A nanobody against a molybdopterin synthase sulfur carrier subunit

The target, a molybdopterin synthase sulfur carrier subunit from Bacteroidota, has the sequence: MPTLIIPTPLRKFTDSQGTFSAPADTVKSLLASLAEAHPGLKPHLFEDSGALRSFIRVYVGDEDIHALQGEDTPLDGRDDVSIIPAIAGGVGRSIL

The starting nanobody has the sequence: EVQLVESGGGLVQAGGSLRLSCVASGIILSMVQVAWYRQPPGNERDWVATIAGDDTSYADSVKGRFTVSRDNAKNTLYLQMNSLEPEDTATYYCWDLVFDIWGQGTLVTVSS

Computed backbone of the complex, before any changes:
């Protein structure tokens, strides 16, 4: 199962868990499983349209999904996926 | 030091309006994602609204009655609350996602 790494500011919504794992073929399905398991994250990850908020970056390994297939980026059981809250204008390695 | 300070709470009759303020120091509010939460007496904190850049979202219970806005020159976030109901009684907090900073809250009491 792919592993999703939860940033520290969001762990209050995941029962203090730093990781989340679920069966998922894509980034989209992994994020959907996370939001289903932890609904308190939903308003901070997604716009009303269902799109990821512009200040939320998602990485597979060290690659921003914008450089891949976006939310349709395929995952395998060894992939680490990271959610990174960004400061405006931050790209790639934006740090808190 | 990042700091958020809420103000503008008070006692208001049902049907009334209030505007809350959240003044920030140590961060620039337009550059981070910020949310309003509220904690009714004896209950957990509930999400109210989120602002990220120009995008805003609201909890269903407040849509059409509450509006979030930001004054970048004053580094201040506002929550305009109209058509207030007794169920809106709570301590209201602003929260900065990036630095995980909460204000100390401002109490809103809506009397019937």
């Amino acid at each position: 199962m792919p592993t999703l790494i939860i940033p520290t500011p969001l762990r209050k919504f995941t029962d203090s868990q730093g990781t989340f794992s679920a069966p998922a073929d894509t980034v989209k399905s992994l994020l959907a499983s996370l939001a289903e398991a932890h609904p308190g994250l939903k308003p901070h990850l997604f716009e009303d349209s269902g799109a990821l908020r512009s200040f939320i970056r998602v990485y597979v390994g060290d690659e921003d999904i914008h450089a891949l297939q976006g939310e349709d980026t395929p995952l395998d059981g060894r992939d680490d996926v990271s959610i990174i809250p960004a400061i405006a204008g931050g790209v790639g390695r934006s740090i808190l | 030091e990042v700091q958020l300070v809420e103000s503008g709470g008070g006692l208001v009759q049902a049907g009334g309006s209030l505007r809350l303020s959240c003044v920030a120091s140590g961060i620039i509010l337009s550059m981070v994602q910020v949310a309003w939460y509220r904690q009714p007496p004896g209950n957990e904190r509930d999400w109210v609204a989120t602002i990220a850049g120009d995008d805003t979202s609201y909890a269903d219970s407040v849509k059409g009655r509450f509006t979030v806005s930001r004054d970048n020159a004053k580094n201040t976030l506002y929550l305009q609350m109209n058509s207030l109901e007794p169920e809106d009684t709570a301590t209201y907090y602003c929260w900065d996602l990036v630095f995980d900073i909460w204000g100390q809250g401002t109490l809103v009491t809506v009397s019937s």

The site includes the target's helical residues Pro9, Leu10, Lys12, Phe13, Pro43 and His44, the strand residues Ile56 and Pro85, and loops around Glu47, Arg53 and Ile87. The nanobody meets it with its three binding loops, CDR1 to CDR3, and part of its framework. Numbering runs sequentially along each chain, without an antibody scheme. All structures and outcomes here are predictions, not laboratory measurements. Each mutant is made from and compared with the reference, the best design so far, and every substitution is in the binder.

The first mutant combines p.Val32Ile in CDR1 with p.Phe99Tyr in CDR3 and leaves predicted affinity about unchanged. Ile32, like valine, only grazes the target's Phe55 and Ile87, while Tyr99 rests against Ile87 as phenylalanine does. The added methyl and hydroxyl groups find no new partners, and neither substitution is kept.

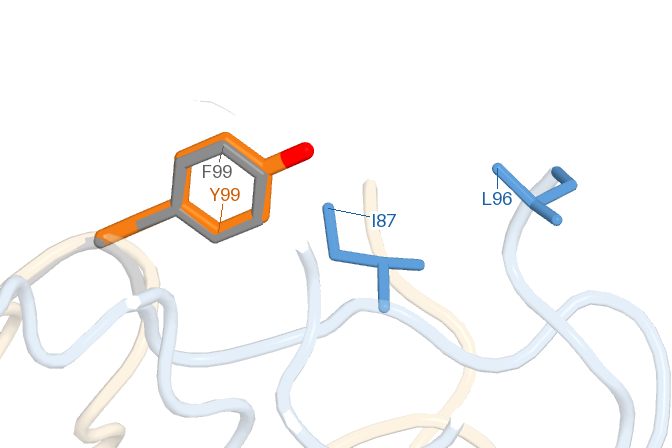
The p.Phe99Tyr substitution near the target's Ile87 and Leu96, with the old side chain gray, the new one orange and target residues blue. Each close-up shows one of several predicted models, with close polar atoms joined by dashes; the discussion ignores those that don't recur across predictions.

The substitution p.Leu97Phe in CDR3 is computed to be strongly unfavorable. Leu97 lies against the target's Leu10 and Pro85. The ring keeps these partners and also reaches Pro9 and Ile56, while the binder's Trp95 loses touch with the target's Phe13. Touching more residues need not mean fitting better, and the rigid ring probably crowds a space suited to leucine.

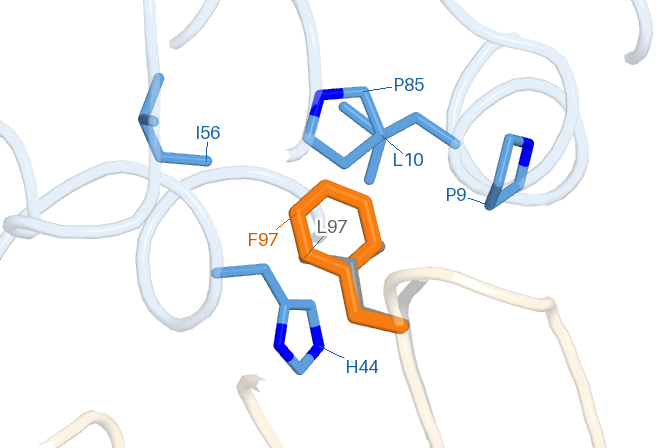
The p.Leu97Phe substitution among the target's Pro9, Leu10, Ile56 and Pro85.

With p.Leu97Glu, predicted affinity is far lower. The mutant cannot be placed reliably on the target, so its contacts are unknown. A carboxylate between the target's Leu10 and Pro85 would give up water without gaining a countercharge, a likely reason for the loss.

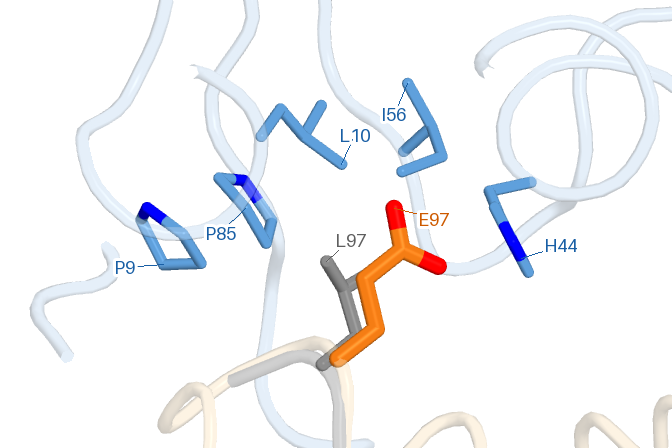
The p.Leu97Glu substitution, laid onto the reference pose near the target's Leu10 and Pro85.

A mutant carrying p.Met31Leu, p.Leu97Phe and p.Phe99Tyr comes out far behind in the prediction. Its binding mode is uncertain, including whether CDR1 residue 31 still meets the target's Ile87 and Ala88. Phe97 is costly alone and could account for the result, which therefore says little about Leu31 or Tyr99.

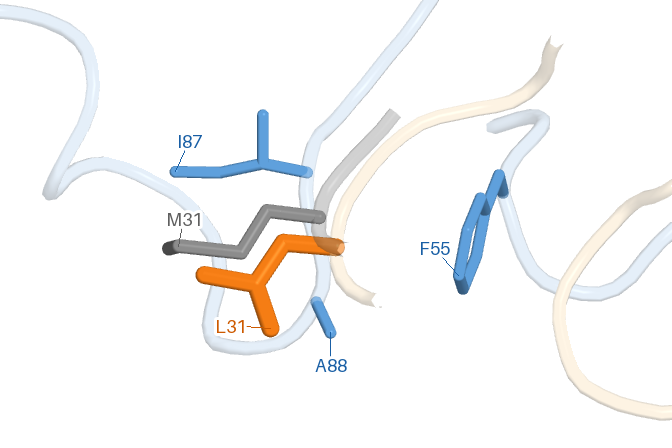
The p.Met31Leu substitution near the target's Phe55, Ile87 and Ala88.

The single substitution p.Met31Gln is expected to enhance affinity. Like methionine, glutamine lies along the target's Ile87 and Ala88, and its main chain hydrogen-bonds to that of Ala88. These unchanged contacts do not explain the gain, though they suggest that the position can do without a wholly nonpolar side chain. This mutant becomes the reference.

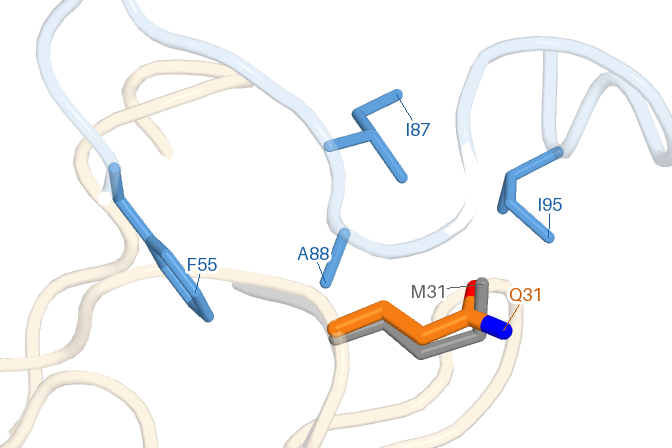
The p.Met31Gln substitution near the target's Phe55, Ile87, Ala88 and Ile95.

In CDR3, p.Trp95Gln is expected to reduce affinity sharply. The indole of Trp95 lies against the target's Phe13 and His44, whereas the mutant has no dependable modelled orientation. Glutamine offers no broad aromatic face, and it probably cannot cover this patch of rings.

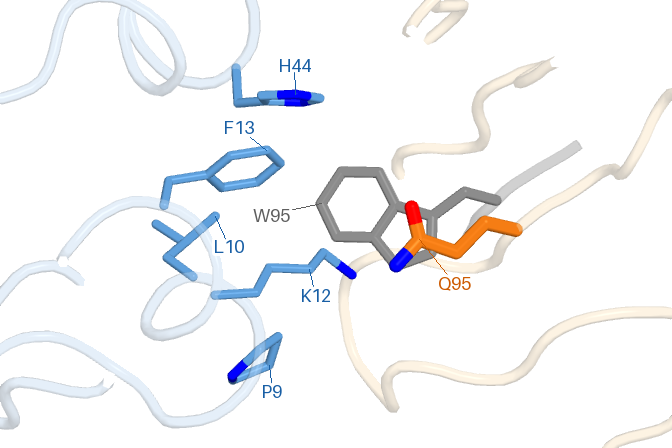
The p.Trp95Gln substitution near the target's Lys12, Phe13 and His44.

Together, p.Val32Tyr and the CDR2 substitutions p.Ala52Met and p.Thr56His come out far behind in the prediction. Tyr32 turns a light touch on the target's Ile87 into firm contact, Met52 adds Arg53 to alanine's contact with Phe55, and His56 stays marginal beside Asp48. Elsewhere, the binder's Thr50, Phe99 and Trp102 part from the target's Arg53, Ile87 and Lys12, respectively. The added bulk may shift the whole nanobody, but no one substitution can be blamed.

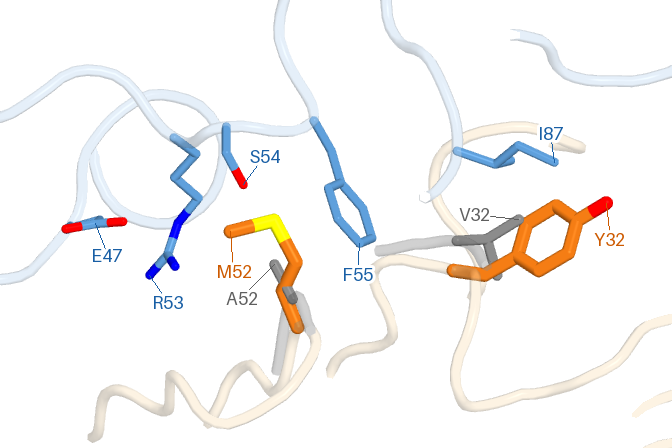
The p.Ala52Met and p.Val32Tyr substitutions near the target's Arg53, Phe55 and Ile87.

Predicted affinity is much lower for p.Asp100Ser, in CDR3. Asp100 sits against the target's Pro9 and forms a salt bridge with Lys12. Serine keeps the proline contact but offers the lysine only a neutral hydrogen bond, and the binder's Ala52 and Phe99 lose their contacts with the target's Phe55 and Ile87. The negative charge appears to help hold the pose.

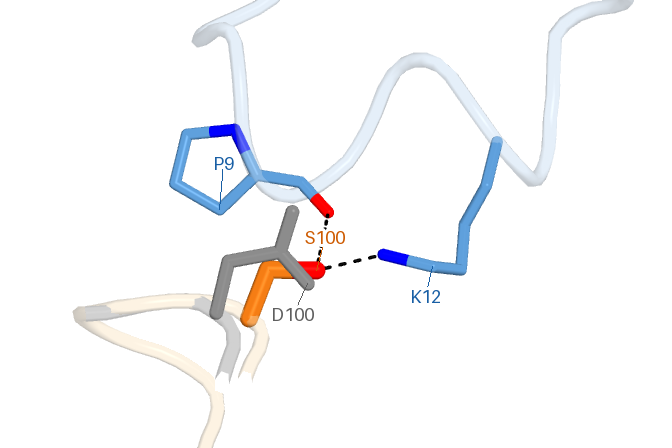
The p.Asp100Ser substitution beside the target's Pro9 and Lys12.

The pair p.Ala35Asp and p.Asp100Leu is computed to be highly unfavorable, and no trustworthy arrangement of the complex emerges. Leucine cannot form a salt bridge with the target's Lys12, while Asp35 puts a charge where a small CDR1 side chain only brushes His44. Either could contribute, although the loss of charge at position 100 echoes the serine mutant.

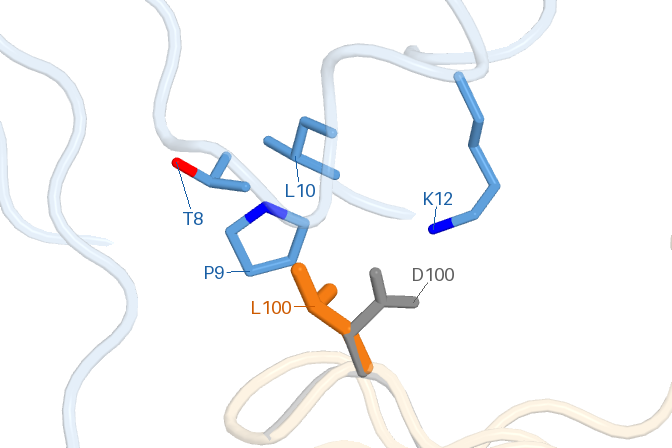
The p.Asp100Leu substitution, laid onto the reference pose near the target's Pro9 and Lys12.

Combining p.Ser30Val in CDR1 with p.Asp100Ser gives a mutant far behind the reference in the prediction. Ser30 skims the target's Phe55 and Ala88, and valine skims only Phe55. A hydrogen bond again replaces the salt bridge to the target's Lys12, and the binder's Phe99 and Trp102 lose their contacts with Ile87 and Lys12. Val30 does not make up for the missing aspartate.

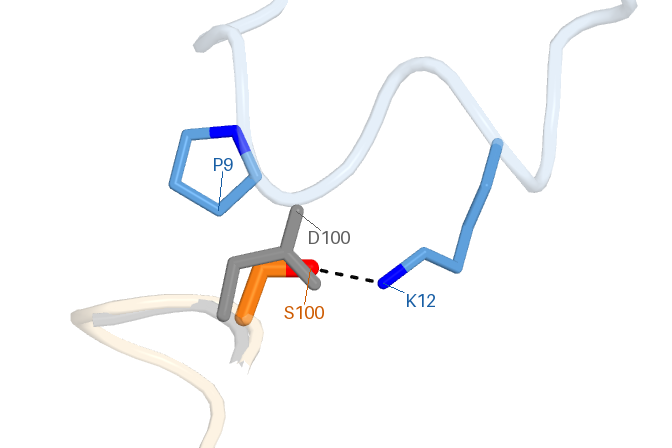
The p.Asp100Ser substitution, here accompanied by p.Ser30Val, beside the target's Pro9 and Lys12.

With p.Gln33Glu in CDR1 and p.Gly53Asp in CDR2, predicted affinity is higher. Gln33 hydrogen-bonds to the main chain of the target's His44 and touches Phe55, whereas Glu33 lies against His44 and hydrogen-bonds to its side chain, a plausible partner for a carboxylate. Asp53 makes firm contact with Phe55, which glycine hardly reaches. The gain comes even though the binder's Ala52 draws back from Phe55 and its Trp95 from Phe13. The credit cannot be divided, and both substitutions enter the reference.

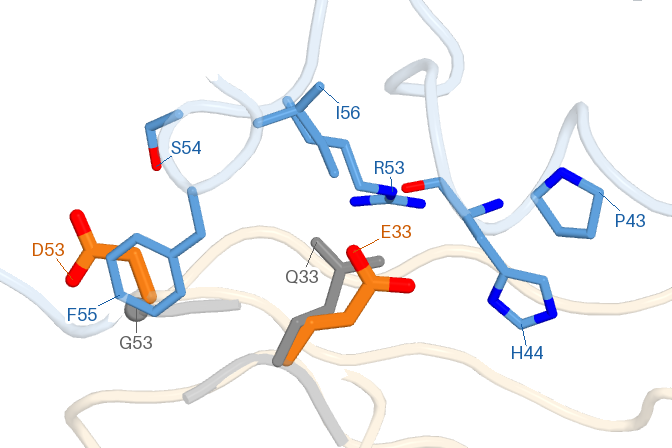
The p.Gln33Glu and p.Gly53Asp substitutions near the target's His44, Arg53, Ser54 and Phe55.

The mutant with p.Gln31Thr, p.Ala52Gly and p.Thr56Ile comes out ahead in the prediction. Thr31 preserves the contact and main-chain hydrogen bond with the target's Ala88, while Gly52 and Ile56 touch the target only lightly. The clearer change is in their neighbors: the binder's Asp53 gains a main-chain hydrogen bond to the target's Ser54, and its Asp55 gains bonds involving the main chain with Arg53 and Ser54. Glycine may let CDR2 settle closer, but its effect is not isolated. All three substitutions are carried forward.

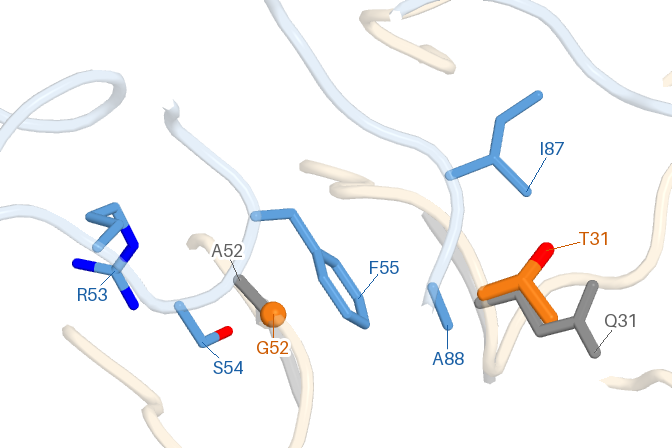
The p.Gln31Thr and p.Ala52Gly substitutions near the target's Arg53, Ser54, Phe55 and Ala88.

In CDR1, p.Ile28Pro with p.Val32Leu is expected to reduce affinity greatly. Neither residue at position 28 has a lasting target contact, and Leu32 only brushes the target's Ile87, against which Val32 now rests. The binder's Thr50 gains a hydrogen bond to His44 and its Trp95 regains Phe13, but Glu33 loses its bond to His44, and Asp53 and Asp55 lose main-chain bonds with Ser54. Either substitution could reshape CDR1 and so disturb the adjoining CDR2.

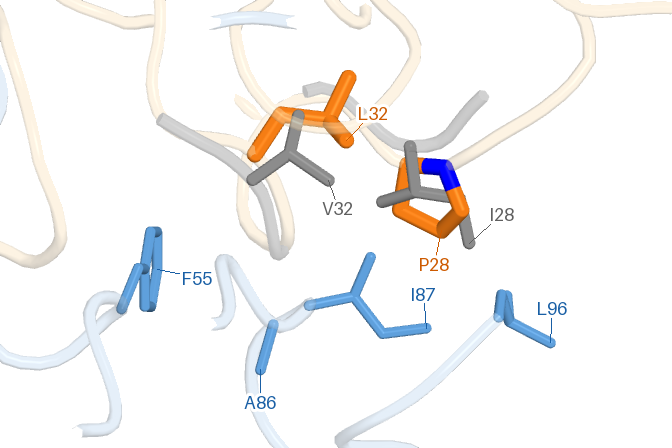
The p.Val32Leu and p.Ile28Pro substitutions near the target's Phe55, Ala86, Ile87 and Leu96.

On its own, p.Ile27Lys is computed to be very unfavorable. Neither side chain engages the target consistently, yet the binder's Thr31 loses its main-chain hydrogen bond to the target's Ala88. New contacts from the binder's Thr50 and Leu97 to His44, and from Trp95 to Phe13, do not compensate. The effect seems indirect, and Ile27 may support the shape of CDR1 in a way that charged lysine cannot.

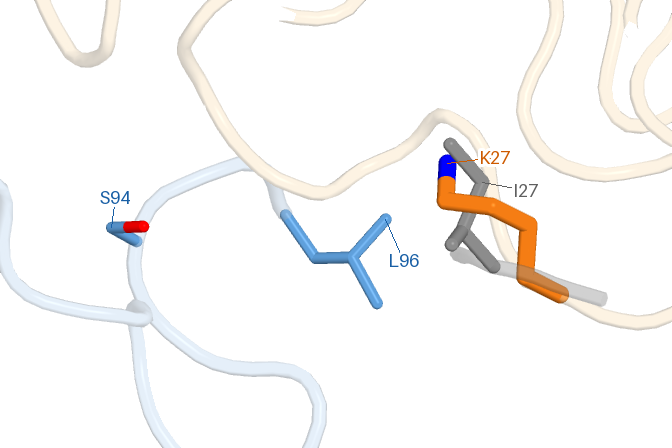
The p.Ile27Lys substitution near the target's Ser94 and Leu96.

The combination of p.Ser30Asn and p.Asp53Glu is about neutral in the prediction. Asn30 remains at the fringe of the target's Phe55, and Glu53 keeps both the Phe55 contact and the main-chain bond to Ser54, which need not depend on side-chain length. The binder's Trp95 regains the target's Phe13 without evident benefit, and the reference stands.

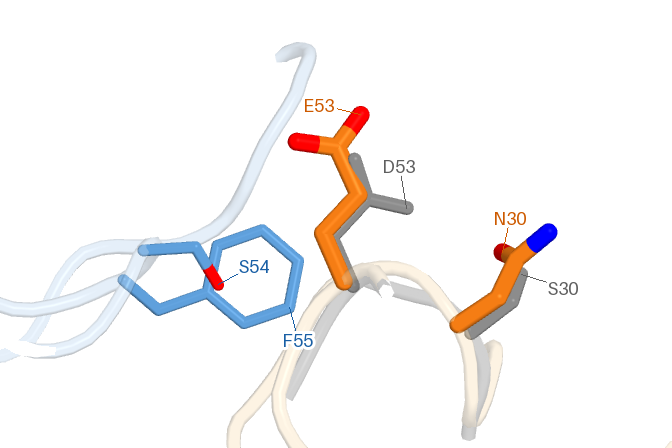
The p.Asp53Glu and p.Ser30Asn substitutions near the target's Ser54 and Phe55.

For p.Thr31Tyr, p.Trp95Ser and p.Phe99Leu together, predicted affinity is far lower, and the docking is too uncertain to interpret. In the reference, Thr31 meets the target's Ala88, Trp95 lies against His44, and Phe99 no longer has a persistent partner. Loss of the indole is the likeliest cause, given the Gln95 mutant, but the other substitutions may contribute.

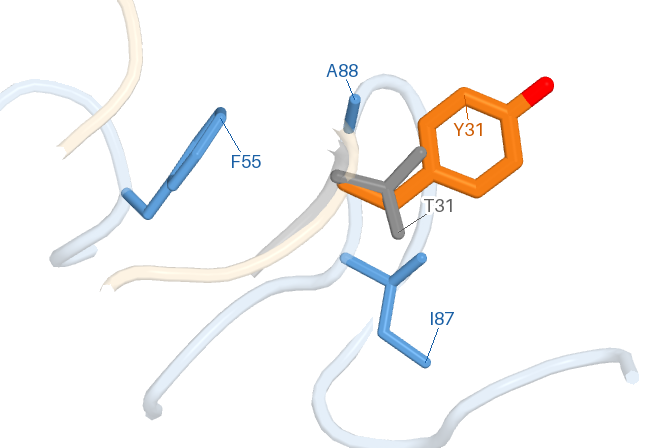
The p.Thr31Tyr substitution, laid onto the reference pose near the target's Phe55, Ile87 and Ala88.

The p.Glu33Asn mutant falls far behind in the prediction. Asparagine gives up the target's His44 and hydrogen-bonds to the main chain of Ala86 instead. The binder's Val32 and Thr50 lose their contacts with Ile87 and Arg53, its Asp53 trades a main-chain bond with Ser54 for a side-chain one, and its Trp95 gains Lys12 and Phe13. Since glutamine and glutamate both reach His44, the shorter side chain may matter as well as the lost charge.

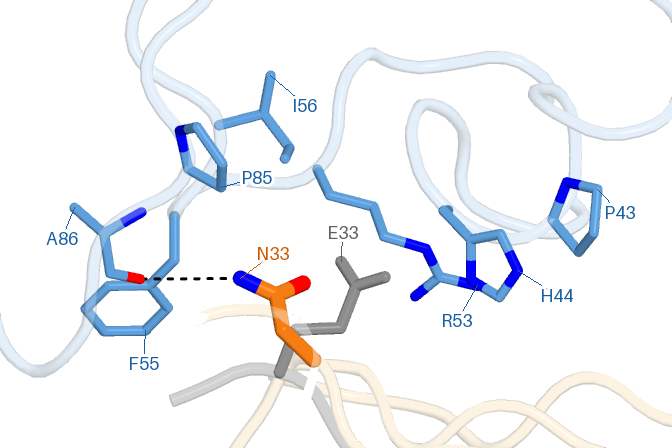
The p.Glu33Asn substitution near the target's His44, Phe55 and Ala86.

A mutant with p.Gly26Asp, p.Glu33Gly and p.Asp55Trp is expected to reduce affinity markedly. Asp26 just reaches the target's Leu96, and Gly33 has no side chain to offer His44. Trp55 lies against Glu47 and Asp48 and keeps the main-chain bond to Arg53. It removes a like-charge pairing with Glu47, but also the salt bridge to Arg53 and the hydrogen bonds to Ser54. The binder's Thr31, Thr50 and Asp53 also lose interactions, while Trp95 and Leu97 gain some. The changes at positions 33 and 55 are both plausible causes and cannot be separated.

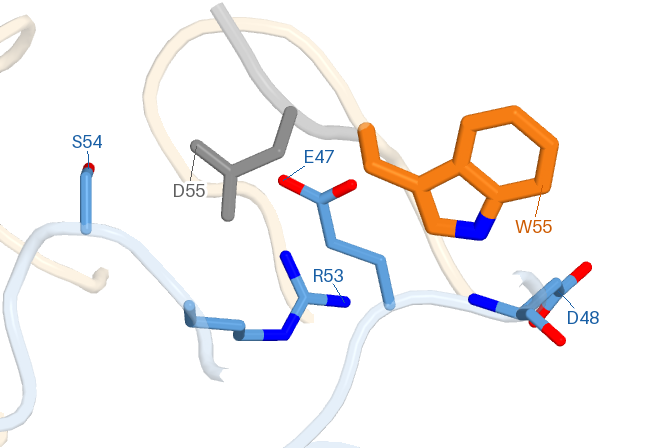
The p.Asp55Trp substitution near the target's Glu47, Asp48, Arg53 and Ser54.

The best design overall differs from the start by p.Met31Thr, p.Gln33Glu, p.Ala52Gly, p.Gly53Asp and p.Thr56Ile. Its predicted affinity is far higher, and its interface is modelled with confidence. Its sequence is: EVQLVESGGGLVQAGGSLRLSCVASGIILSTVEVAWYRQPPGNERDWVATIGDDDISYADSVKGRFTVSRDNAKNTLYLQMNSLEPEDTATYYCWDLVFDIWGQGTLVTVSS

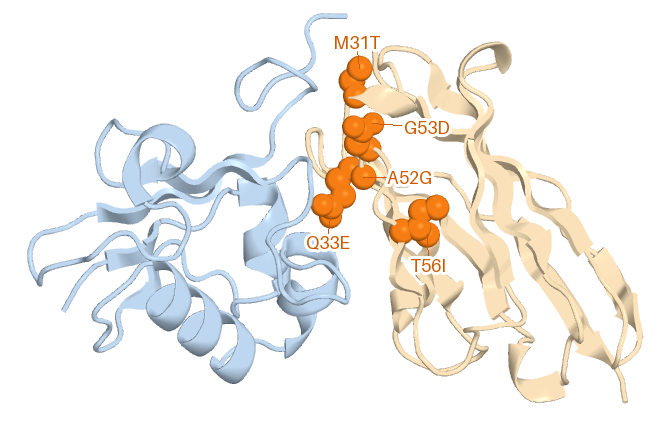
The whole final complex, with the target pale blue, the binder pale orange and side chains that differ from the start shown as orange spheres.

Against this target, the predictions favor a CDR3 with a large aromatic side chain at position 95 against His44, a medium aliphatic one at 97 against Leu10 and Pro85, and an acid at 100 for Lys12. In CDR1, they favor a side chain at 33 long enough to hydrogen-bond to His44, glutamate in the best design, and a residue at 31 that keeps the main-chain bond to Ala88. The favored CDR2 has Gly52, an acid at 53 against Phe55, and Asp55 paired with Arg53 and Ser54, although these are never tested singly. The binder's Tyr37, Trp47, Thr50, Ser57 and Val98 also carry contacts but are never varied.

The predictions argue against an aromatic ring or an acid at binder position 97, a small polar residue at 95, a neutral residue at 100, and a shortened side chain at 33. They also warn against lysine at 27, where a residue with no lasting target contact still appears to matter for the loop that makes the contacts.